# Tuning an antibody against a Microvirus nonstructural protein

The starting design is an antibody Fv that meets its target, a nonstructural protein from Microvirus sp., mostly through its heavy-chain CDR loops. All structures and binding effects here come from calculation rather than experiment.

Target sequence, possibly a single domain: MKLKLFVVYDAKTESYGVPFFRDFTANAIREWAEVASNKSDKQNQIAKFPADFNLFEIGSFEQATGSLEIYEAKYSLGLASEHVKQDLVPQN

Starting design: VH: EVQLVESGGGLVQPGGSLRLSCAASGFSFFFYKMNWVRQAPGKGLEWVANIDGLQDTTYYVDSVRGRFTISRDNAKNSLYLQMNSLRAEDTAVYYCARGPGSFLREDDNPFYYWGQGTLVTVSS VL: DIQMTQSPSTLSASVGDRVTITCRASQSISNNLAWYQQKPRKAPKLLIYKASTLESGVPSRFSGSGSGTEFTLTISSLQPDDFATYYCQQDYSYPFTFGGGTKVEIK

The predicted pose of the binder on its target:
Amino acid sequence: MKLKLFVVYDAKTESYGVPFFRDFTANAIREWAEVASNKSDKQNQIAKFPADFNLFEIGSFEQATGSLEIYEAKYSLGLASEHVKQDLVPQN
Amino acid sequence: EVQLVESGGGLVQPGGSLRLSCAASGFSFFFYKMNWVRQAPGKGLEWVANIDGLQDTTYYVDSVRGRFTISRDNAKNSLYLQMNSLRAEDTAVYYCARGPGSFLREDDNPFYYWGQGTLVTVSS
Amino acid sequence: DIQMTQSPSTLSASVGDRVTITCRASQSISNNLAWYQQKPRKAPKLLIYKASTLESGVPSRFSGSGSGTEFTLTISSLQPDDFATYYCQQDYSYPFTFGGGTKVEIK
């Protein structure tokens, strides 16, 4: 099975979190949207400052061969703010 | 609301095994590092192990390394502690504790929320 | 492993007193220190992290100070609800370790 490799970038600290694998990119995106949308959790910095955090897919790992591929450029899956359901303010 | 509920404690003989569970609710479980912390009767607190939510990276206190296995099932919002080769000194209340979020680089590791604990008694 | 030495082990004080609890690390831990309150038969509750940052919902009479190897928890005016055991914890490096605890008795 080919696992996809991801990392989160924090623009304020200019640093990356620990990389992690998921079976499918869609699973990582679903988790990202859940974290970004959980504003009731006061310790959730991603939901608190969602424009500061970007999810990247950076490579893949083939379990059958042990081969790890790192992409030449990180592929942005979007800022946390792009995955939050925004409340719309009516415009008069 | 954040809830952590431990279960699986009981009386077990030395050399025996026990599996503790912690059911989590009210937060995005996969996002957080999870810990086990224990307290022997009438004694202080001892951190036992933790596991992150991203890669299942684990750390243990030396006294349990090789005997205890921490694991998690993010689909079930559950944390586990498999305890093998139990000894009398493992007798304690075992707490499930939520640490910091896993996606980010972190500078500190306090325990923000705790369950009510489950008692493990290792006695002949 | 980093040893955390807490003093005193037991402290008796009256309501309204200023209470100070000391925690010493066997090596520098920067500001990576947390304080917990534990009441009998209950789980610990986080009071302070990063040595001096008050957790949400914790009364302002609690304060923490220090860095490096020496840290203090201060209760500026002891209240009846503050009868408990207090623990410090370093979170600088694995394994995370706790002080031995300070039991605060109100009388």
């Amino acid at each position: 099975m080919k696992l996809k490799l991801f990392v989160v970038y924090d623009a304020k600290t200019e640093s990356y979190g620990v990389p992690f694998f998921r079976d499918f990119t869609a699973n990582a995106i679903r988790e990202w949207a859940e974290v970004a949308s959980n504003k009731s959790d006061k310790q959730n910095q991603i939901a608190k400052f969602p424009a500061d955090f970007n999810l990247f897919e950076i490579g893949s790992f083939e379990q059958a061969t042990g081969s790890l591929e790192i992409y030449e450029a990180k592929y942005s899956l979007g800022l946390a703010s792009e995955h939050v359901k925004q409340d719309l303010v009516p415009q008069n | 609301e954040v809830q952590l509920v431990e279960s699986g404690g009981g009386l077990v003989q030395p050399g025996g095994s026990l599996r503790l569970s912690c059911a989590a609710s009210g937060f995005s479980f996969f996002f957080y590092k999870m810990n086990w912390v224990r307290q022997a009767p009438g004694k202080g607190l001892e951190w036992v192990a933790n596991i992150d939510g991203l890669q299942d990276t684990t750390y243990y206190v030396d006294s349990v390394r090789g005997r205890f296995t921490i694991s998690r099932d993010n689909a079930k919002n559950s944390l586990y502690l498999q305890m093998n080769s139990l000894r009398a000194e493992d007798t304690a209340v075992y707490y499930c504790a939520r640490g910091p979020g896993s996606f980010l680089r972190e500078d500190d590791n306090p325990f923000y929320y705790w369950g009510q604990g489950t008692l493990v008694t290792v006695s002949s | 492993d980093i040893q955390m030495t807490q003093s005193p082990s037991t402290l008796s004080a009256s309501v309204g007193d200023r209470v100070t609890i000391t925690c010493r690390a066997s090596q520098s831990i920067s500001n990576n220190l947390a304080w917990y309150q534990q009441k009998p038969r209950k789980a610990p509750k986080l009071l302070i992290y990063k040595a001096s940052t008050l957790e949400s919902g914790v009364p302002s009479r609690f304060s923490g100070s220090g860095s490096g190897t020496e840290f203090t928890l201060t209760i500026s005016s002891l209240q009846p609800d503050d009868f408990a055991t207090y623990y410090c914890q370093q979170d600088y490096s694995y394994p995370f370790t706790f002080g031995g605890g300070t039991k605060v008795e109100i009388k």

Numbering runs sequentially along each chain, not by an antibody scheme. CDR-H1 lies against the target's helical Glu31, Glu34 and Val35, while CDR-H2 meets the strand bearing Phe20. CDR-H3 reaches both a hydrophobic patch and a polar loop containing Asp41 and Gln43. Each mutant is built from, and compared with, the best design so far: the incumbent.

## 1. What does heavy p.Tyr32Leu do?

Heavy Tyr32, in CDR-H1, rests against target Asp41 and hydrogen-bonds to it. With leucine, predicted affinity decreases, and the incumbent stays. No reliable pose emerges, but a shorter, branched side chain may be a poor substitute for the flat ring.

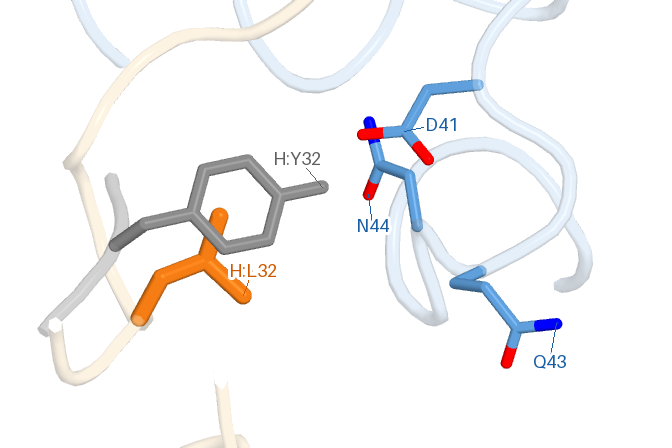
Heavy p.Tyr32Leu near target Asp41, Gln43 and Asn44, with the old side chain gray, the new one orange and target residues blue. Each close-up shows one of several predicted models, with close polar atoms joined by dashes; some don't hold up in repeat predictions, and the text doesn't count them.

## 2. How does heavy p.Arg98Leu fare?

At the base of CDR-H3, heavy Arg98 forms a salt bridge with target Asp41 and a hydrogen bond with Gln43. The modelled interaction gets much weaker, so arginine remains. The mutant's pose is uncertain. Leucine can form neither bond, which probably leaves the aspartate's charge poorly compensated.

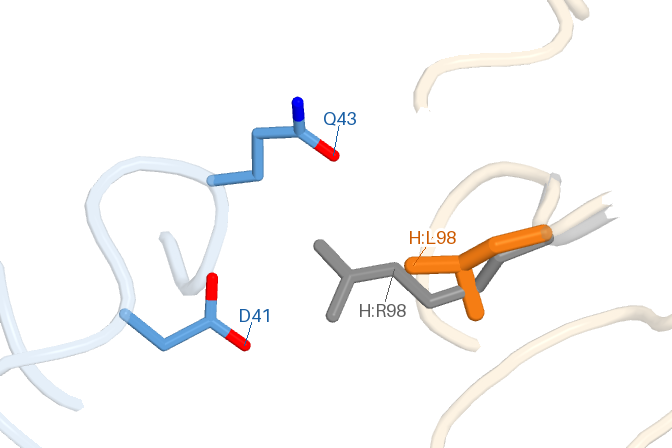
Heavy p.Arg98Leu, laid onto the earlier design's pose, with target Asp41 and Gln43.

## 3. What comes of heavy p.Gln55Ser?

Heavy Gln55, in CDR-H2, lies against target Phe20. Serine lowers predicted affinity and is dropped. There is no dependable structure to inspect, though serine may be too short to cover the aromatic ring.

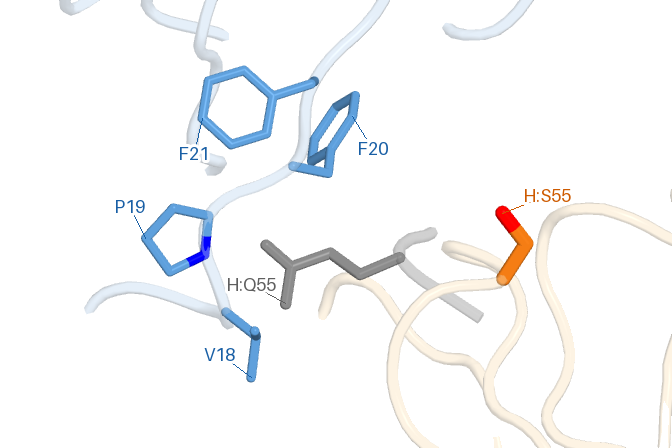
Heavy p.Gln55Ser, laid onto the earlier design's pose, beside target Val18, Pro19, Phe20 and Phe21.

## 4. What is the effect of heavy p.Phe30Tyr?

Heavy Phe30, in CDR-H1, sits on the target helix, touching Glu31, Glu34 and Val35. Predicted affinity falls sharply, and phenylalanine stays. The mutant cannot be placed with confidence. Its added hydroxyl might crowd the helix or be buried without a partner.

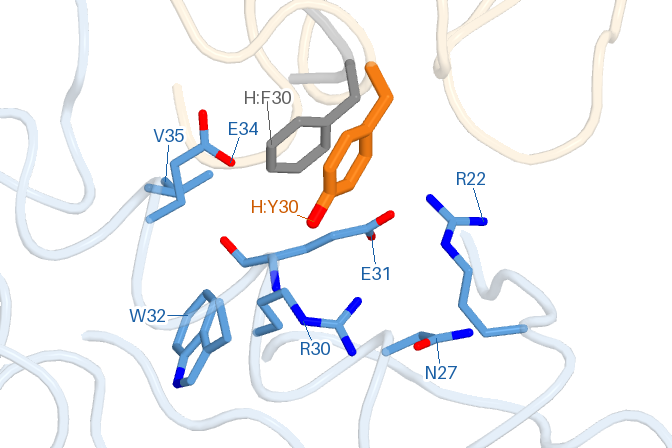
Heavy p.Phe30Tyr, laid onto the earlier design's pose, near target Glu31, Glu34 and Val35.

## 5. How do heavy p.Tyr32Arg and light p.Ser56Glu work together?

Heavy Tyr32 contacts target Asp41, while light Ser56, in CDR-L2, only grazes Lys42. The modelled interaction gets weaker, and neither mutation is kept. Each puts an opposite charge near a charged target residue, yet no convincing pose results. Losing the ring may matter, but the two effects cannot be separated.

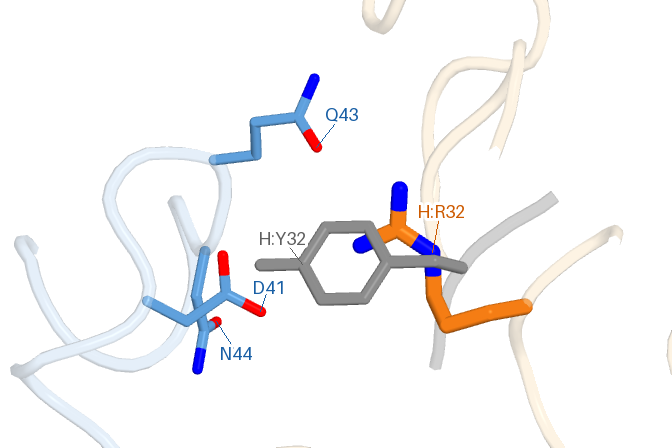
Heavy p.Tyr32Arg near target Asp41, Gln43 and Asn44.

## 6. What happens with heavy p.Leu54Met?

In CDR-H2, heavy Leu54 presses on target Phe20, and its backbone hydrogen-bonds to Arg22. Predicted affinity decreases, leaving the incumbent in place. The pose is unresolved, but flexible methionine may fit less snugly than branched leucine despite being similarly hydrophobic.

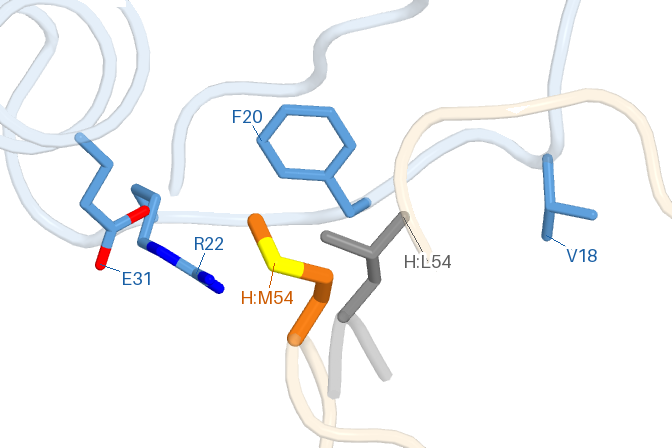
Heavy p.Leu54Met with target Val18, Phe20, Arg22 and Glu31.

## 7. Where does heavy p.Phe103Leu lead?

Heavy Phe103, in CDR-H3, occupies the target's hydrophobic patch of Val8, Phe20, Trp32, Val35 and Ile46. Predicted affinity is essentially unchanged, so the incumbent holds. Leucine still reaches Val8, Phe20 and Ile46 but misses Trp32 and Val35, and heavy Phe30 also loses Val35. The patch apparently does not require an aromatic ring.

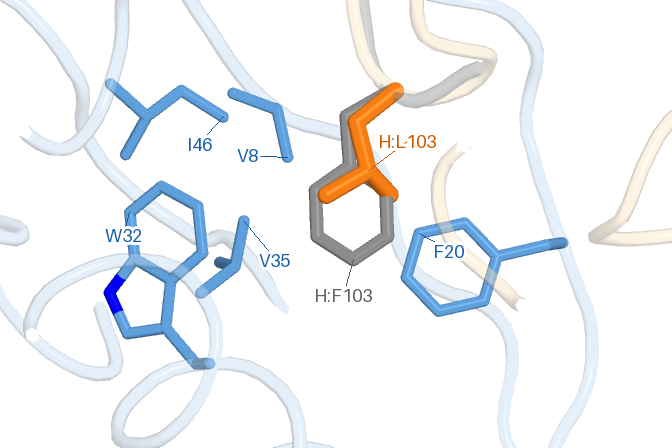
Heavy p.Phe103Leu among target Val8, Phe20, Trp32, Val35 and Ile46.

## 8. What about heavy p.Phe103Met with heavy p.Leu104Ile?

Heavy Phe103 fills that same patch, and its neighbor Leu104 touches target Ile46 and Phe53. The modelled interaction gets stronger, and this mutant becomes the incumbent. Methionine keeps all the phenylalanine's partners, while isoleucine keeps the leucine's and adds target Gln45. The pair may follow the surface more closely, though neither mutation can be credited alone.

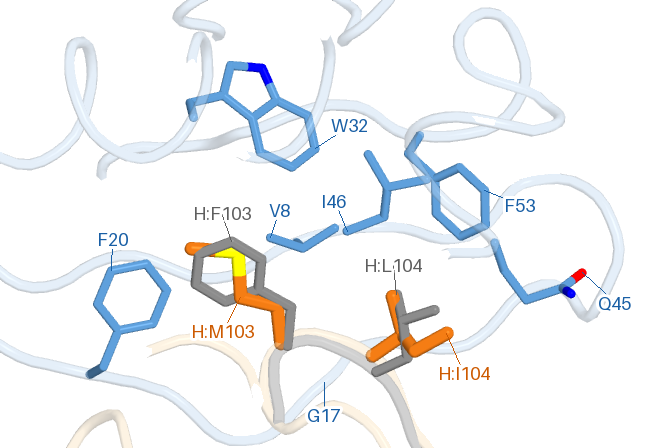
Heavy p.Phe103Met and p.Leu104Ile with target Val8, Phe20, Trp32, Gln45, Ile46 and Phe53.

## 9. What does heavy p.Ser28Thr bring?

In the incumbent, heavy Ser28 of CDR-H1 touches target Glu34 and hydrogen-bonds to it. Predicted affinity increases, and threonine is carried forward. It still lies against Glu34 but bonds to Asn38 instead, and heavy Phe31 gains contact with target Asn44. The extra methyl group may help seat the loop against the helix.

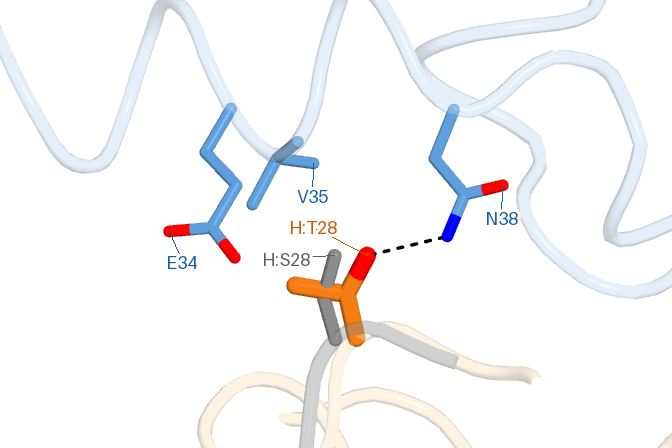
Heavy p.Ser28Thr beside target Glu34, Val35 and Asn38.

## 10. How does heavy p.Thr28Leu compare?

Heavy Thr28 rests on target Glu34 and shares a hydrogen bond with Asn38. Leucine strengthens the modelled interaction, making this the new incumbent. The hydrogen bond is gone, but the side chain now spans Glu34, Val35 and Asn38, and heavy Met103 regains a seemingly marginal contact with target Phe20. Covering the helix appears more valuable than an exposed hydrogen bond, which water can readily replace.

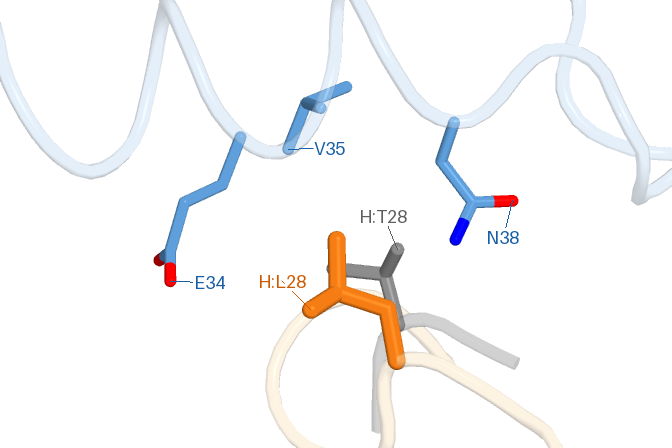
Heavy p.Thr28Leu beside target Glu34, Val35 and Asn38.

## 11. What follows from heavy p.Tyr32Asn?

Heavy Tyr32 still leans on target Asp41 and hydrogen-bonds to it. With asparagine, predicted affinity decreases, so tyrosine stays. The new side chain scarcely reaches Asp41. Although it can donate hydrogen bonds, it is probably too small to stand in for the ring.

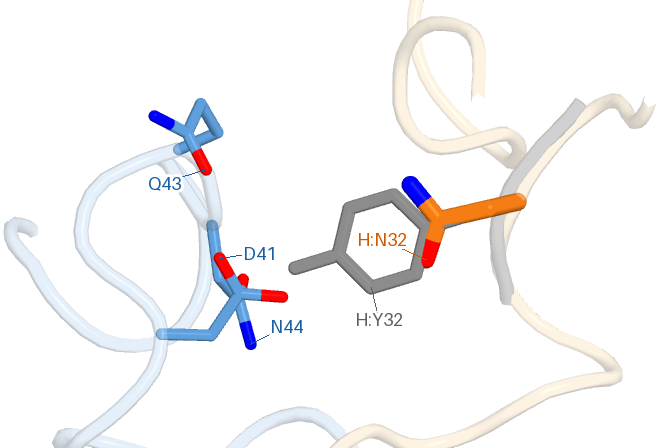
Heavy p.Tyr32Asn near target Asp41, Gln43 and Asn44.

## 12. How does heavy p.Tyr32Lys play out?

This mutation swaps the tyrosine contacting target Asp41 for a positive charge. The modelled interaction gets far weaker, and the mutant is discarded.

Lysine finds no stable partner on the target, and the antibody shifts. Heavy Val2 meets Asp41, the heavy Gly26 backbone bonds to Asn38, and heavy Leu28 reaches Glu31. Meanwhile, heavy Phe30 and Phe31 both leave Val35, and Phe31 also loses Asn44. With heavy Arg98 already paired to Asp41 in the incumbent, another cation may offer little in return for the ring.

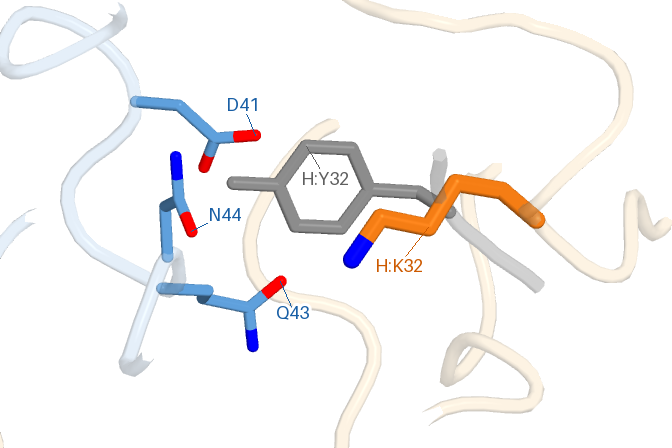
Heavy p.Tyr32Lys near target Asp41, Gln43 and Asn44.

## 13. What is the result of heavy p.Tyr32Phe?

Here heavy Tyr32 loses only the hydroxyl that bonds to target Asp41. Predicted affinity stays about level, and the incumbent is retained. Phenylalanine still lies against Asp41 without the hydrogen bond. Together with the other substitutions here, this suggests that the ring supplies most of tyrosine's value.

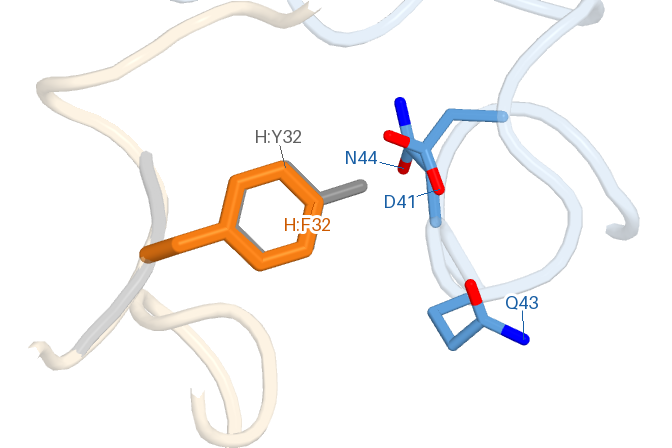
Heavy p.Tyr32Phe near target Asp41, Gln43 and Asn44.

## 14. What does heavy p.Leu54Gly change?

Heavy Leu54 meets target Phe20 with its side chain and Arg22 with its backbone. Predicted affinity drops steeply, so leucine remains. Glycine merely brushes Arg22, and heavy Met103 loses target Val35. Removing the side chain gives up the Phe20 contact and may loosen the loop enough to break the backbone bond.

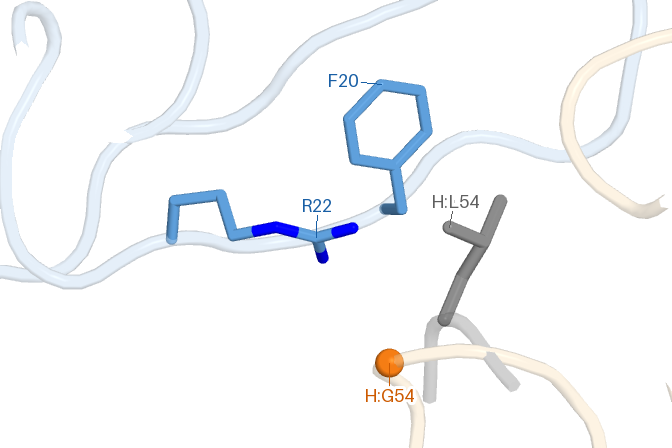
Heavy p.Leu54Gly with target Phe20 and Arg22.

## 15. How does the interface respond to heavy p.Tyr54 in place of leucine, p.Leu54Tyr?

This puts an aromatic ring where heavy Leu54 touches target Phe20 and bonds to Arg22. The modelled interaction gets weaker, and the incumbent stands.

Tyrosine settles on target Val18 instead, and the pose moves. The backbones of heavy Glu1 and Gly26 bond to target Ser40 and Asn38, respectively, and heavy Val2 meets Asp41. However, heavy Phe30 loses Glu31 and Val35, and heavy Phe31 loses Val35. The ring is probably too bulky for a site that suits leucine's shape.

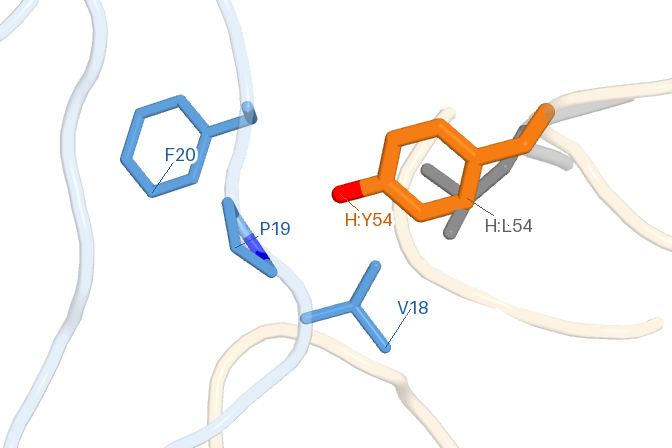
Heavy p.Leu54Tyr, with the old binder laid onto the new pose, near target Val18, Pro19 and Phe20.

## What this target wants

The best design comes from mutant 10 and carries heavy p.Ser28Leu, p.Phe103Met and p.Leu104Ile. Its predicted affinity is far higher than the starting design's, and its interface is modelled with confidence.

Final design: VH: EVQLVESGGGLVQPGGSLRLSCAASGFLFFFYKMNWVRQAPGKGLEWVANIDGLQDTTYYVDSVRGRFTISRDNAKNSLYLQMNSLRAEDTAVYYCARGPGSMIREDDNPFYYWGQGTLVTVSS VL: DIQMTQSPSTLSASVGDRVTITCRASQSISNNLAWYQQKPRKAPKLLIYKASTLESGVPSRFSGSGSGTEFTLTISSLQPDDFATYYCQQDYSYPFTFGGGTKVEIK

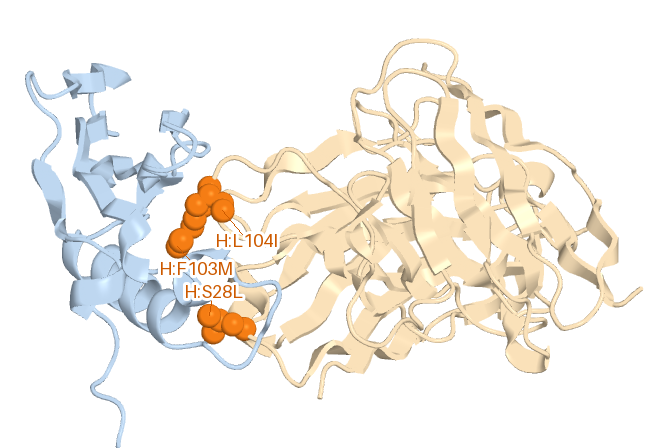
The whole final complex, with the target pale blue, the binder pale orange and side chains that differ from the start as orange spheres.

The predictions favor well-fitted nonpolar side chains over much of the site. Heavy Met103 and Ile104 together cover the patch around target Val8, Trp32, Ile46 and Phe53. Along the helix, heavy position 28 does best with leucine and position 30 prefers phenylalanine to tyrosine, while the untested heavy Phe31 also covers target Val35. Beside target Phe20, heavy Leu54 and Gln55 outperform every replacement tried.

At target Asp41, the predictions favor a salt bridge from heavy Arg98 and an aromatic ring at heavy position 32, with or without a hydroxyl. They argue against removing that arginine, trading the ring for an aliphatic, small polar or positive side chain, shortening heavy Gln55, or changing the size and shape of heavy Leu54.